The target is a DUF3889 domain-containing protein.

Target sequence: MLHMFNDVITFPPMKQGRTLVKTYNTYPNAIKQVSASLAGIDYGFSEEQGMFFRSETEVSSTVLTPYQFQISVTFGFRSRQFDKPTDAHIKYNVIAEFR

Starting nanobody sequence: EVQLVESGGGLVQAGGSLRLFCAASGFTLSNAWVAWLRQAPGKRREWVALIVRDGKTDYADSVKDRFTISRDNAKNTVSLQMNSLKPEDTAIYFCARLQDGDDVLWGQGTQVTVSS

Computed backbone of the complex, before any changes:
Amino acid sequence: MLHMFNDVITFPPMKQGRTLVKTYNTYPNAIKQVSASLAGIDYGFSEEQGMFFRSETEVSSTVLTPYQFQISVTFGFRSRQFDKPTDAHIKYNVIAEFR
Amino acid sequence: EVQLVESGGGLVQAGGSLRLFCAASGFTLSNAWVAWLRQAPGKRREWVALIVRDGKTDYADSVKDRFTISRDNAKNTVSLQMNSLKPEDTAIYFCARLQDGDDVLWGQGTQVTVSS
């Protein structure tokens, strides 16, 4: 049985990259596998971040127990100077297969 | 303030028994989802046992019928009774509180060593 949905992790204003996680409970449905993929990014920068700006976003999943999994989102930037004006919203799609 | 502390680990001979405890401070375990996981050297952390909010339990196949998870609301603890221990049960054992939407609250772990 497949279950598909979207969710979001919001990063507060920050100058350095970090990883945030969200945990999901599926009981009584036992997890066979879970995959997650990036679905959308909403953030803003000033132009003073440079012309060769680099942004890194990674979404991954980990099954902790037969009934719980985590989605991990890593979001950050590579720049000598960095000014982050607002929250960043990282949307992802989840596909969970149950036994 | 909020933490889980494991205890009861130690050295035991194969075939022996050991009882682990997971004590909560700063919050109540009575309606929590609590799991035991373990990590052997060089291996990934693996799930061992789970007790859900209504008291139902589930176990990894490798420990089924040998291990028993239980909750003591009066003591605010969850325990793991481990019988018929084997050398492959040697690992650091962690308890974890699981809640929707939040990161997992982990204990620091307790070492279990089973000698042959």

Every structure and binding outcome here comes from computational prediction, not from measurement.

The first mutant combines L50S and D103L (numbered sequentially along the nanobody) and is predicted to impair binding severely. In the starting design, Leu50 of CDR2 rests against target Tyr67, and Asp103 of CDR3 against target Val21. The mutant has no reliable bound pose. Serine may be too small and polar to cover a tyrosine ring, but either substitution could be responsible.

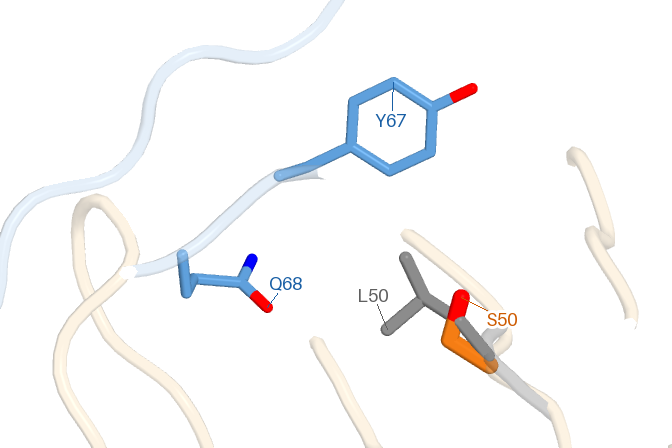
L50S overlaid on the earlier pose near target Tyr67 and Gln68, with the old side chain gray, the new one orange and target residues blue. Only one of the repeated predictions is pictured each time, with dashes for its possible hydrogen bonds; the discussion ignores those that don't recur across predictions.

L98N, D100A and G101Q, again made in the starting design, give a large predicted loss. Leu98 ordinarily touches target Gln68, Asp100 hydrogen-bonds to the backbone of target Asn25, and Gly101 pairs backbone to backbone with target Thr23. Alanine cannot form aspartate's side-chain bond, and glutamine may crowd the backbone pairing, though the new complex is too uncertain to show this.

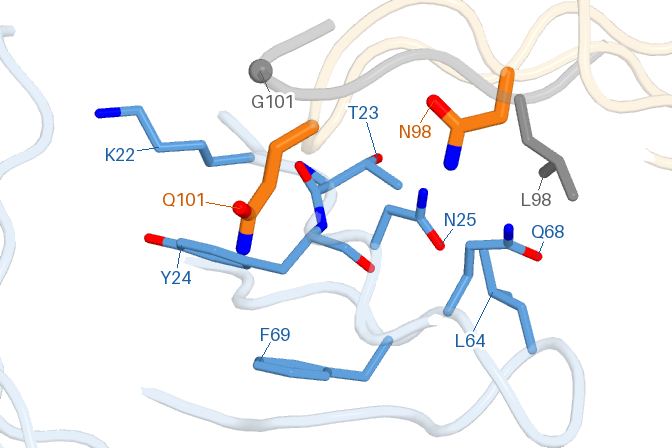
L98N and G101Q overlaid on the earlier pose near target Thr23, Asn25 and Gln68.

With W33Y and K56N, the modelled interface improves. Trp33 in CDR1 lies against target Asn25 and Tyr27. Tyrosine preserves both contacts and adds a hydrogen bond to that asparagine, a natural role for a ring bearing a hydroxyl. Binder position 56 only grazes target Tyr27 before and after, so the new bond is the likelier explanation. Both substitutions are carried forward.

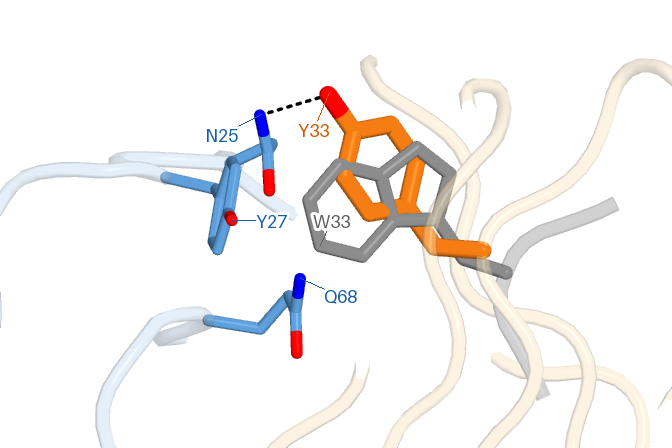
W33Y beside target Asn25, Tyr27 and Gln68.

Adding S30R and D103P is predicted to impair binding greatly, and neither is kept. Ser30 has no steady partner, whereas Asp103 in the best design so far touches target Val21 and hydrogen-bonds to target Gln70. Proline removes the carboxylate and restricts the backbone, which may explain why no dependable pose emerges.

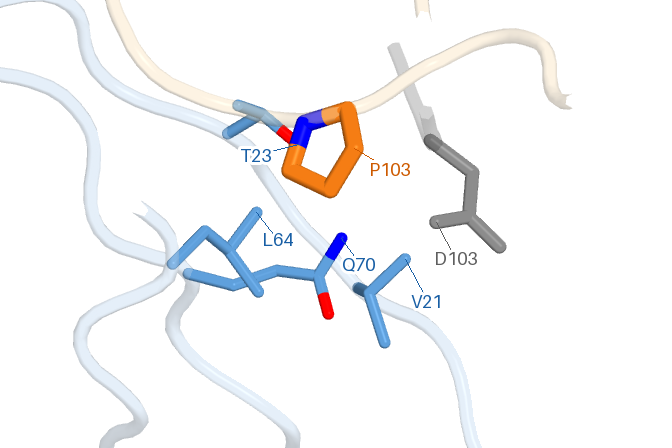
D103P overlaid on the earlier pose near target Val21 and Gln70.

Pairing D54S with D103P also brings a large predicted loss. Asp54 in CDR2 makes no consistent contact, and the mutant again cannot be placed reliably. Suspicion falls on the shared proline, at least in this version of the loop.

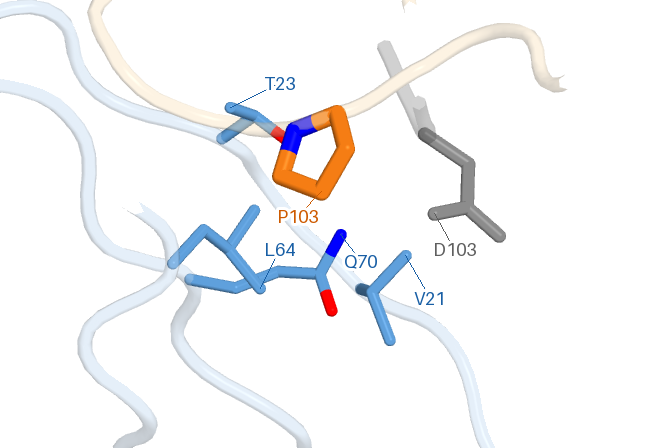
D103P superimposed on the earlier pose among target Val21, Thr23, Leu64 and Gln70.

Under V52Y and D100E, the modelled interface deteriorates sharply. Val52 sits against target Tyr27, where a much larger ring may not fit. Glutamate retains the charge of Asp100, but its extra carbon could misplace the bond to the backbone of target Asn25. The mutant offers no trustworthy pose in which to check either idea.

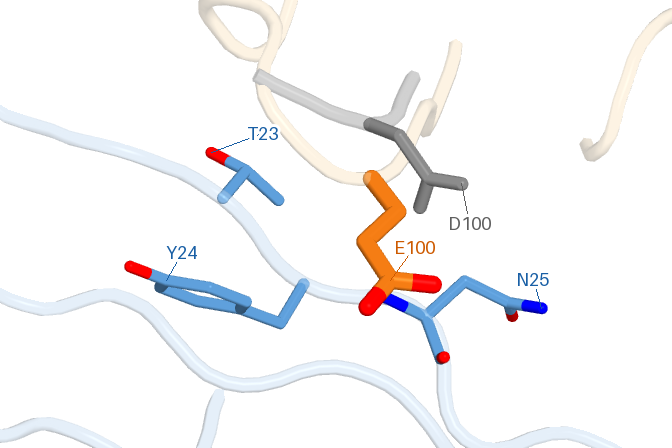
D100E overlaid on the earlier pose near target Thr23, Tyr24 and Asn25.

D103P together with V104P yields a predicted gain. Pro103 gives up the bond to target Gln70 and only brushes target Val21 and Thr23. However, Pro104 settles against target Leu64, which valine hardly reached, and binder Asp102 gains a backbone-to-backbone bond with target Thr23. Consecutive prolines may hold CDR3 in a shape suited to that strand, suggesting that the effect of Pro103 depends on its neighbor. This becomes the best design so far.

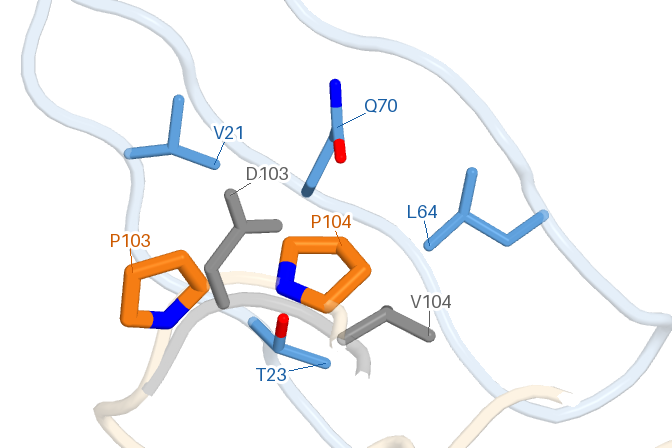
D103P and V104P beside target Val21, Thr23, Leu64 and Gln70.

The mutant carrying Y33E, P103D and P104V suffers a large predicted loss and has no credible pose. Two substitutions simply restore the earlier CDR3, which docked with Tyr33 present, so the comparison implicates Glu33. A flexible, charged side chain is probably a poor replacement for the ring lying on target Asn25.

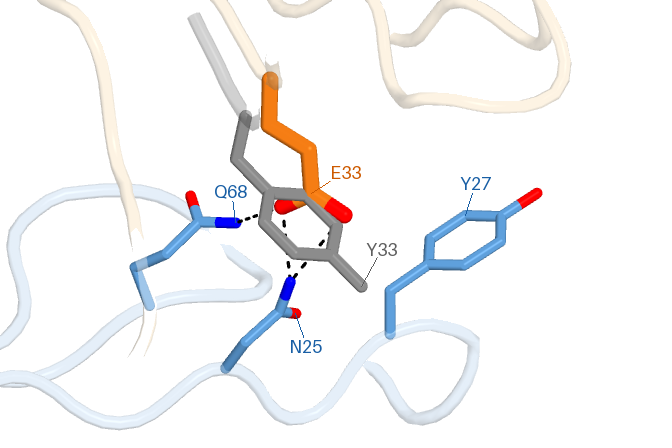
Y33E beside target Asn25, Tyr27 and Gln68.

R53P, D100H and D102H are predicted to improve binding. His100 keeps aspartate's contacts with target Asn25 and also lies against target Tyr24, a suitable partner for its flat ring. His102 preserves the backbone bonds to target Thr23, while position 53 has no steady contact as either residue. Elsewhere, Tyr33 regains contact with target Tyr27, and Pro104 shifts from target Leu64 to Val21. The added packing may help, as may removing two negative charges, but no substitution is isolated. All three are carried forward.

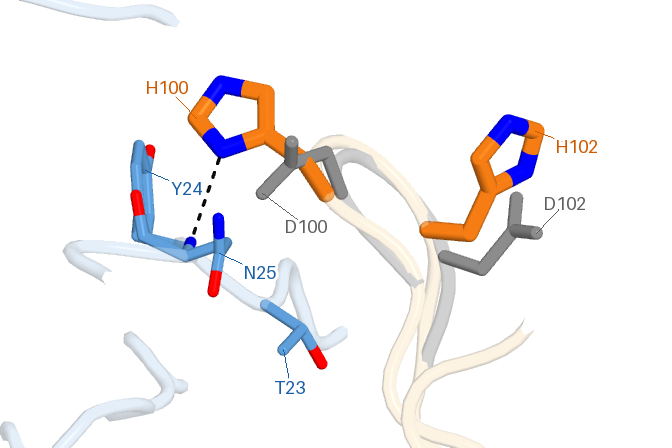
D100H and D102H beside target Thr23, Tyr24 and Asn25.

With D58G, L98Y and Q99I, the modelled interface deteriorates badly. Glycine loses both the hydrogen bond and the packing that Asp58 supplies to target Tyr67. Tyr98 abandons leucine's contact with target Gln68 and merely skims target Asn25, while Ile99 loses a faint contact with target Thr23. Binder Tyr33 and Pro104 also lose packing, so the damage extends beyond the substituted sites.

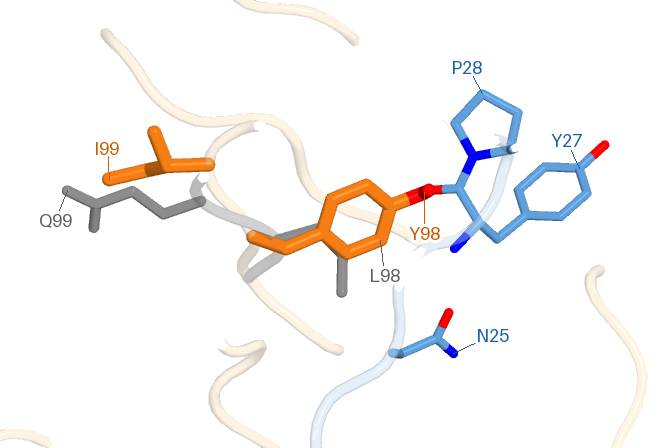
L98Y and Q99I near target Asn25, Tyr27 and Pro28, with the old binder overlaid on the new pose.

A large predicted loss follows Y33E, L98I and P103D, leaving the complex ill-defined. Glutamate again removes the ring that meets target Asn25 and Tyr27. Isoleucine branches closer to the backbone than leucine and may fit target Gln68 less well, but its effect cannot be separated here.

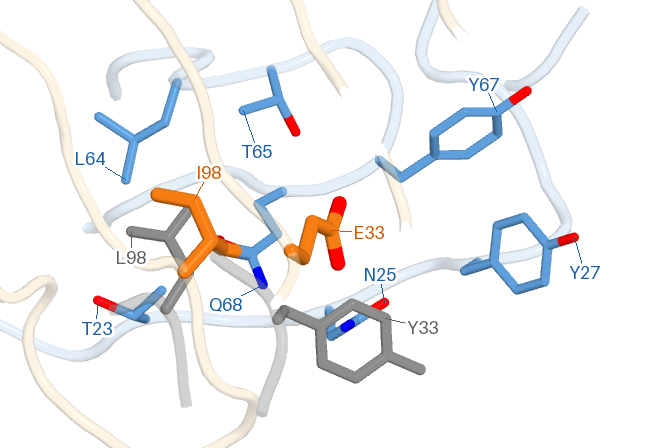
Y33E and L98I beside target Asn25, Tyr27 and Gln68.

Y33W with L50H is predicted to impair binding strongly, and no convincing pose remains. Tryptophan lacked tyrosine's bond to target Asn25 but did dock in the starting design. That points toward His50, which puts a polar ring where leucine offers target Tyr67 a hydrophobic surface.

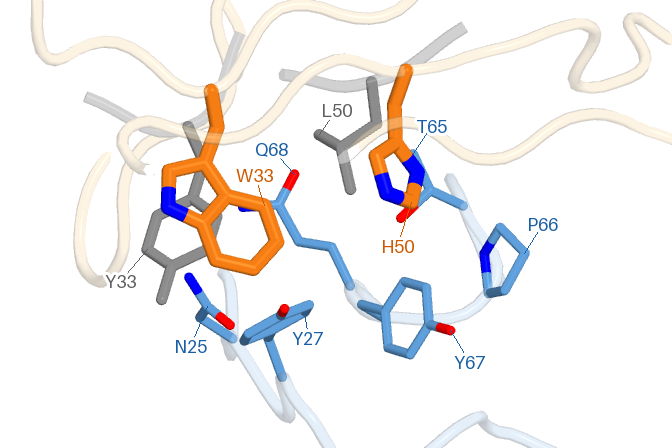
Y33W and L50H beside target Asn25, Tyr27 and Tyr67.

For Y33L, L50I and L98A, the predicted loss is again large. These substitutions remove the ring and hydroxyl facing target Asn25, alter the branching beside target Tyr67 and shorten the side chain reaching target Gln68. All the new residues are nonpolar, yet the binder's placement becomes uncertain, which suggests that hydrophobicity without the matching shape is insufficient.

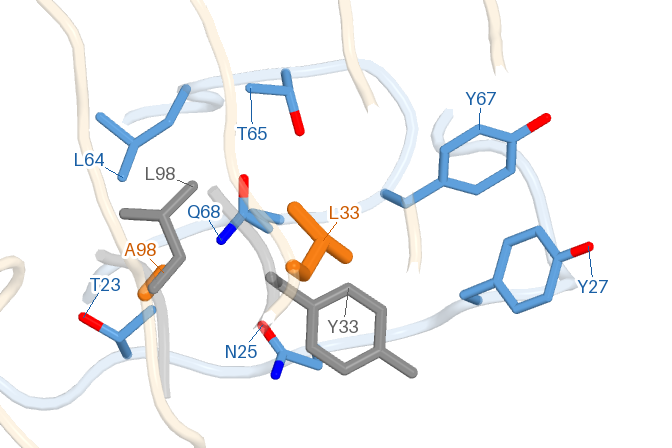
L98A and Y33L beside target Asn25, Tyr27 and Gln68.

H102L and P103V produce a predicted loss, though not a drastic one. Leu102 keeps the backbone bonds to target Thr23, Val103 meets target Val21 more fully than proline does, and Leu98 gains contact with target Leu64. Meanwhile, binder Asn56 loses a hydrogen bond that it makes to target Tyr27 in the best design so far. These mixed changes do not clearly explain the result, and the mutant is set aside.

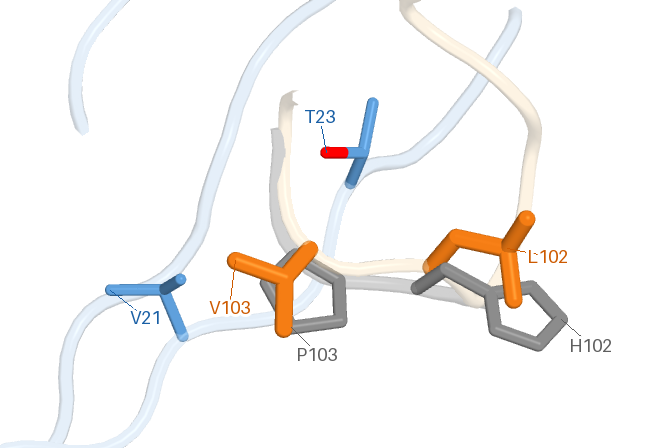
H102L and P103V beside target Val21 and Thr23.

L50R, G101D and P104F are predicted to impair binding severely. They put a charge beside target Tyr67, a side chain on the glycine paired with target Thr23, and a bulky ring in place of the proline on target Val21. Any of these could account for the lack of a reliable pose.

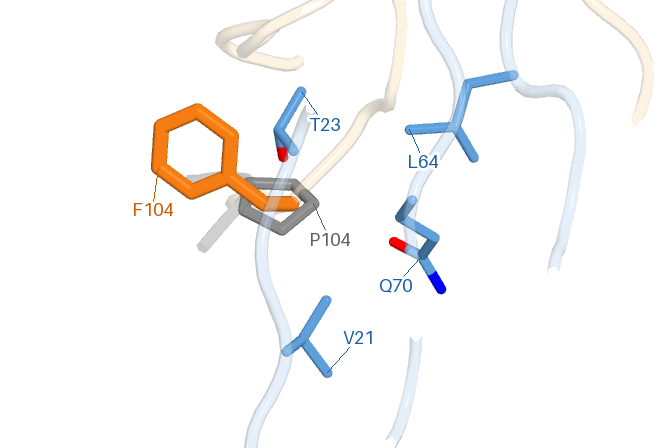
P104F overlaid on the earlier pose near target Val21 and Leu64.

When L50Q and L98N are combined, the modelled interface deteriorates so much that no pose can be trusted. The leucines touching target Tyr67 and Gln68 both become amides of broadly similar size. Such polar groups are costly to bury without hydrogen-bond partners, which may be the difficulty here.

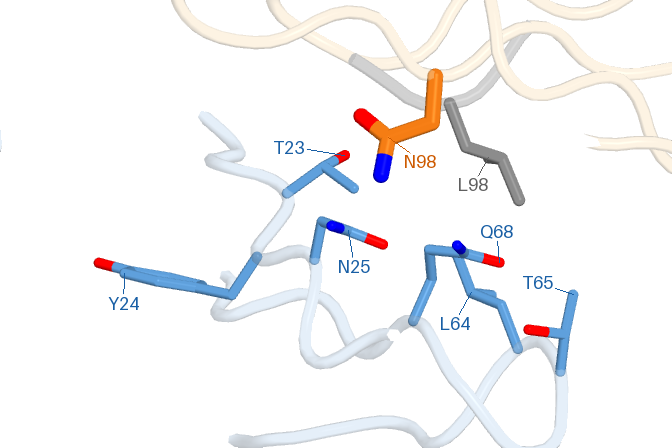
L98N overlaid on the earlier pose near target Leu64, Thr65 and Gln68.

L50Y and P104L give a large predicted loss, with no well-defined complex. Tyrosine may be too bulky for leucine's place against target Tyr67. Leu104 could in principle still touch target Val21, but it lacks proline's constraint on the loop.

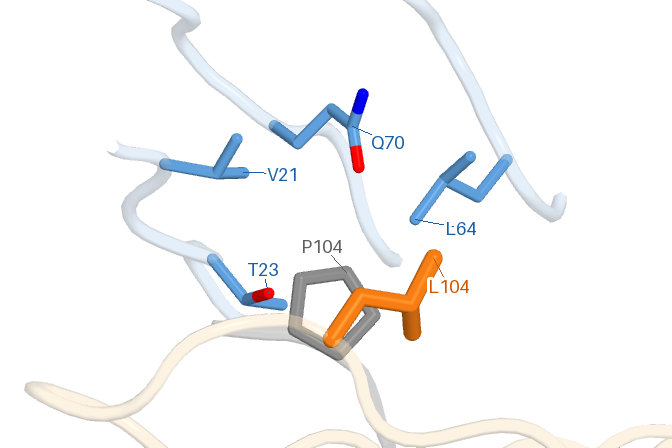
P104L overlaid on the earlier pose near target Val21 and Leu64.

The pair L50S and D54K is predicted to impair binding heavily. Asp54 now lies just at the edge of target Tyr27, so reversing its charge might matter. Still, both mutants containing Ser50 lack a dependable pose, making lost packing on target Tyr67 the simpler inference.

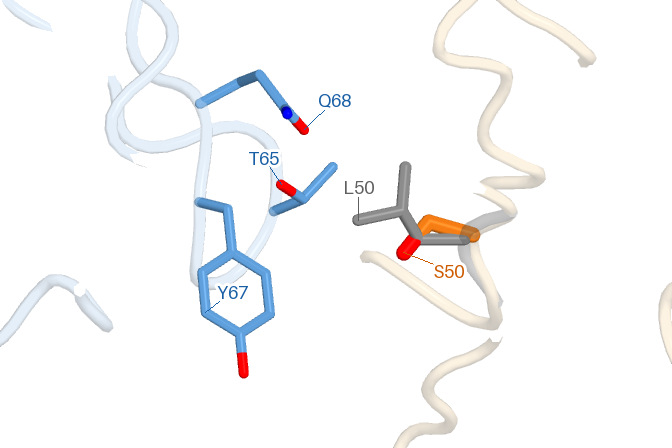
L50S overlaid on the earlier pose near target Thr65, Tyr67 and Gln68.

Y33E, H100D and G101N lead to a large predicted loss and an uncertain placement. Asp100 removes the ring that touches target Tyr24, but earlier designs accommodate it. The stronger suspects are Glu33, for the reasons already seen, and Asn101, which may disturb the backbone pairing with target Thr23.

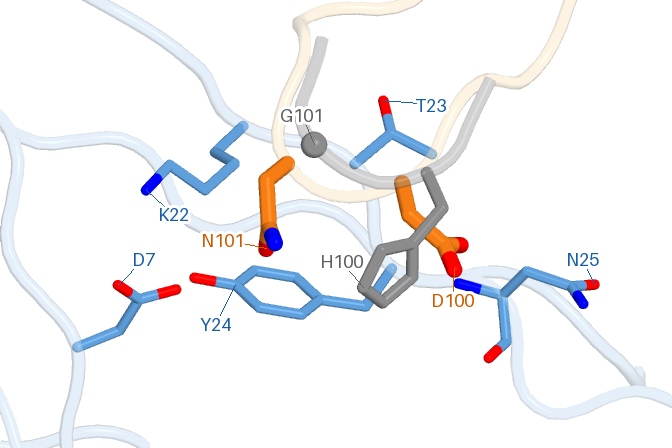
H100D and G101N overlaid on the earlier pose near target Thr23, Tyr24 and Asn25.

The best design overall carries W33Y, R53P, K56N, D100H, D102H, D103P and V104P. It shows a large predicted gain over the start, and its interface is modelled with confidence.

Final sequence: EVQLVESGGGLVQAGGSLRLFCAASGFTLSNAYVAWLRQAPGKRREWVALIVPDGNTDYADSVKDRFTISRDNAKNTVSLQMNSLKPEDTAIYFCARLQHGHPPLWGQGTQVTVSS

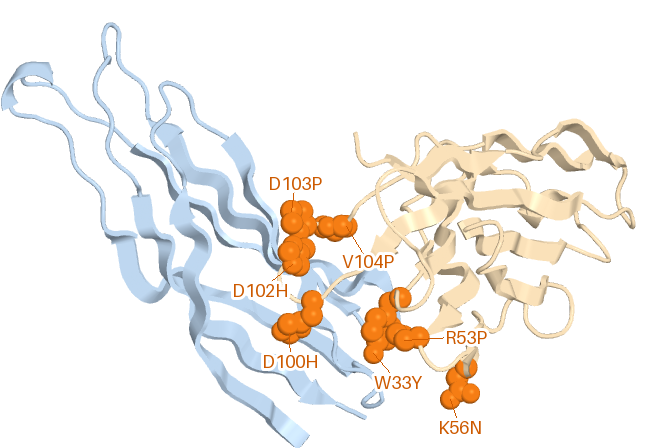
The whole final complex, with the target pale blue, the binder pale orange and side chains that differ from the start as orange spheres.

Against this target, the predictions favor a CDR3 whose backbone pairs with target Thr23 through Gly101 and His102. Around that pairing, they favor histidine at 100, meeting target Tyr24 and Asn25, and prolines together at 103 and 104, the second resting on target Val21. Binder position 33 does best with an aromatic ring that can also hydrogen-bond: tyrosine spans target Asn25 and Tyr27, with compact Val52 and polar Asn56 also engaging the latter. On the other patch, framework Trp47 covers target Thr65 and Pro66, Leu50 and Asp58 hold target Tyr67, and Leu98 meets target Gln68.

The predictions argue against glutamate at 33, a side chain at 101, proline at 103 without its partner at 104, and replacing Leu50, Asp58 or Leu98. Because the substitutions come in groups, these cautions are firmest where losses recur, as at positions 33, 50 and 98.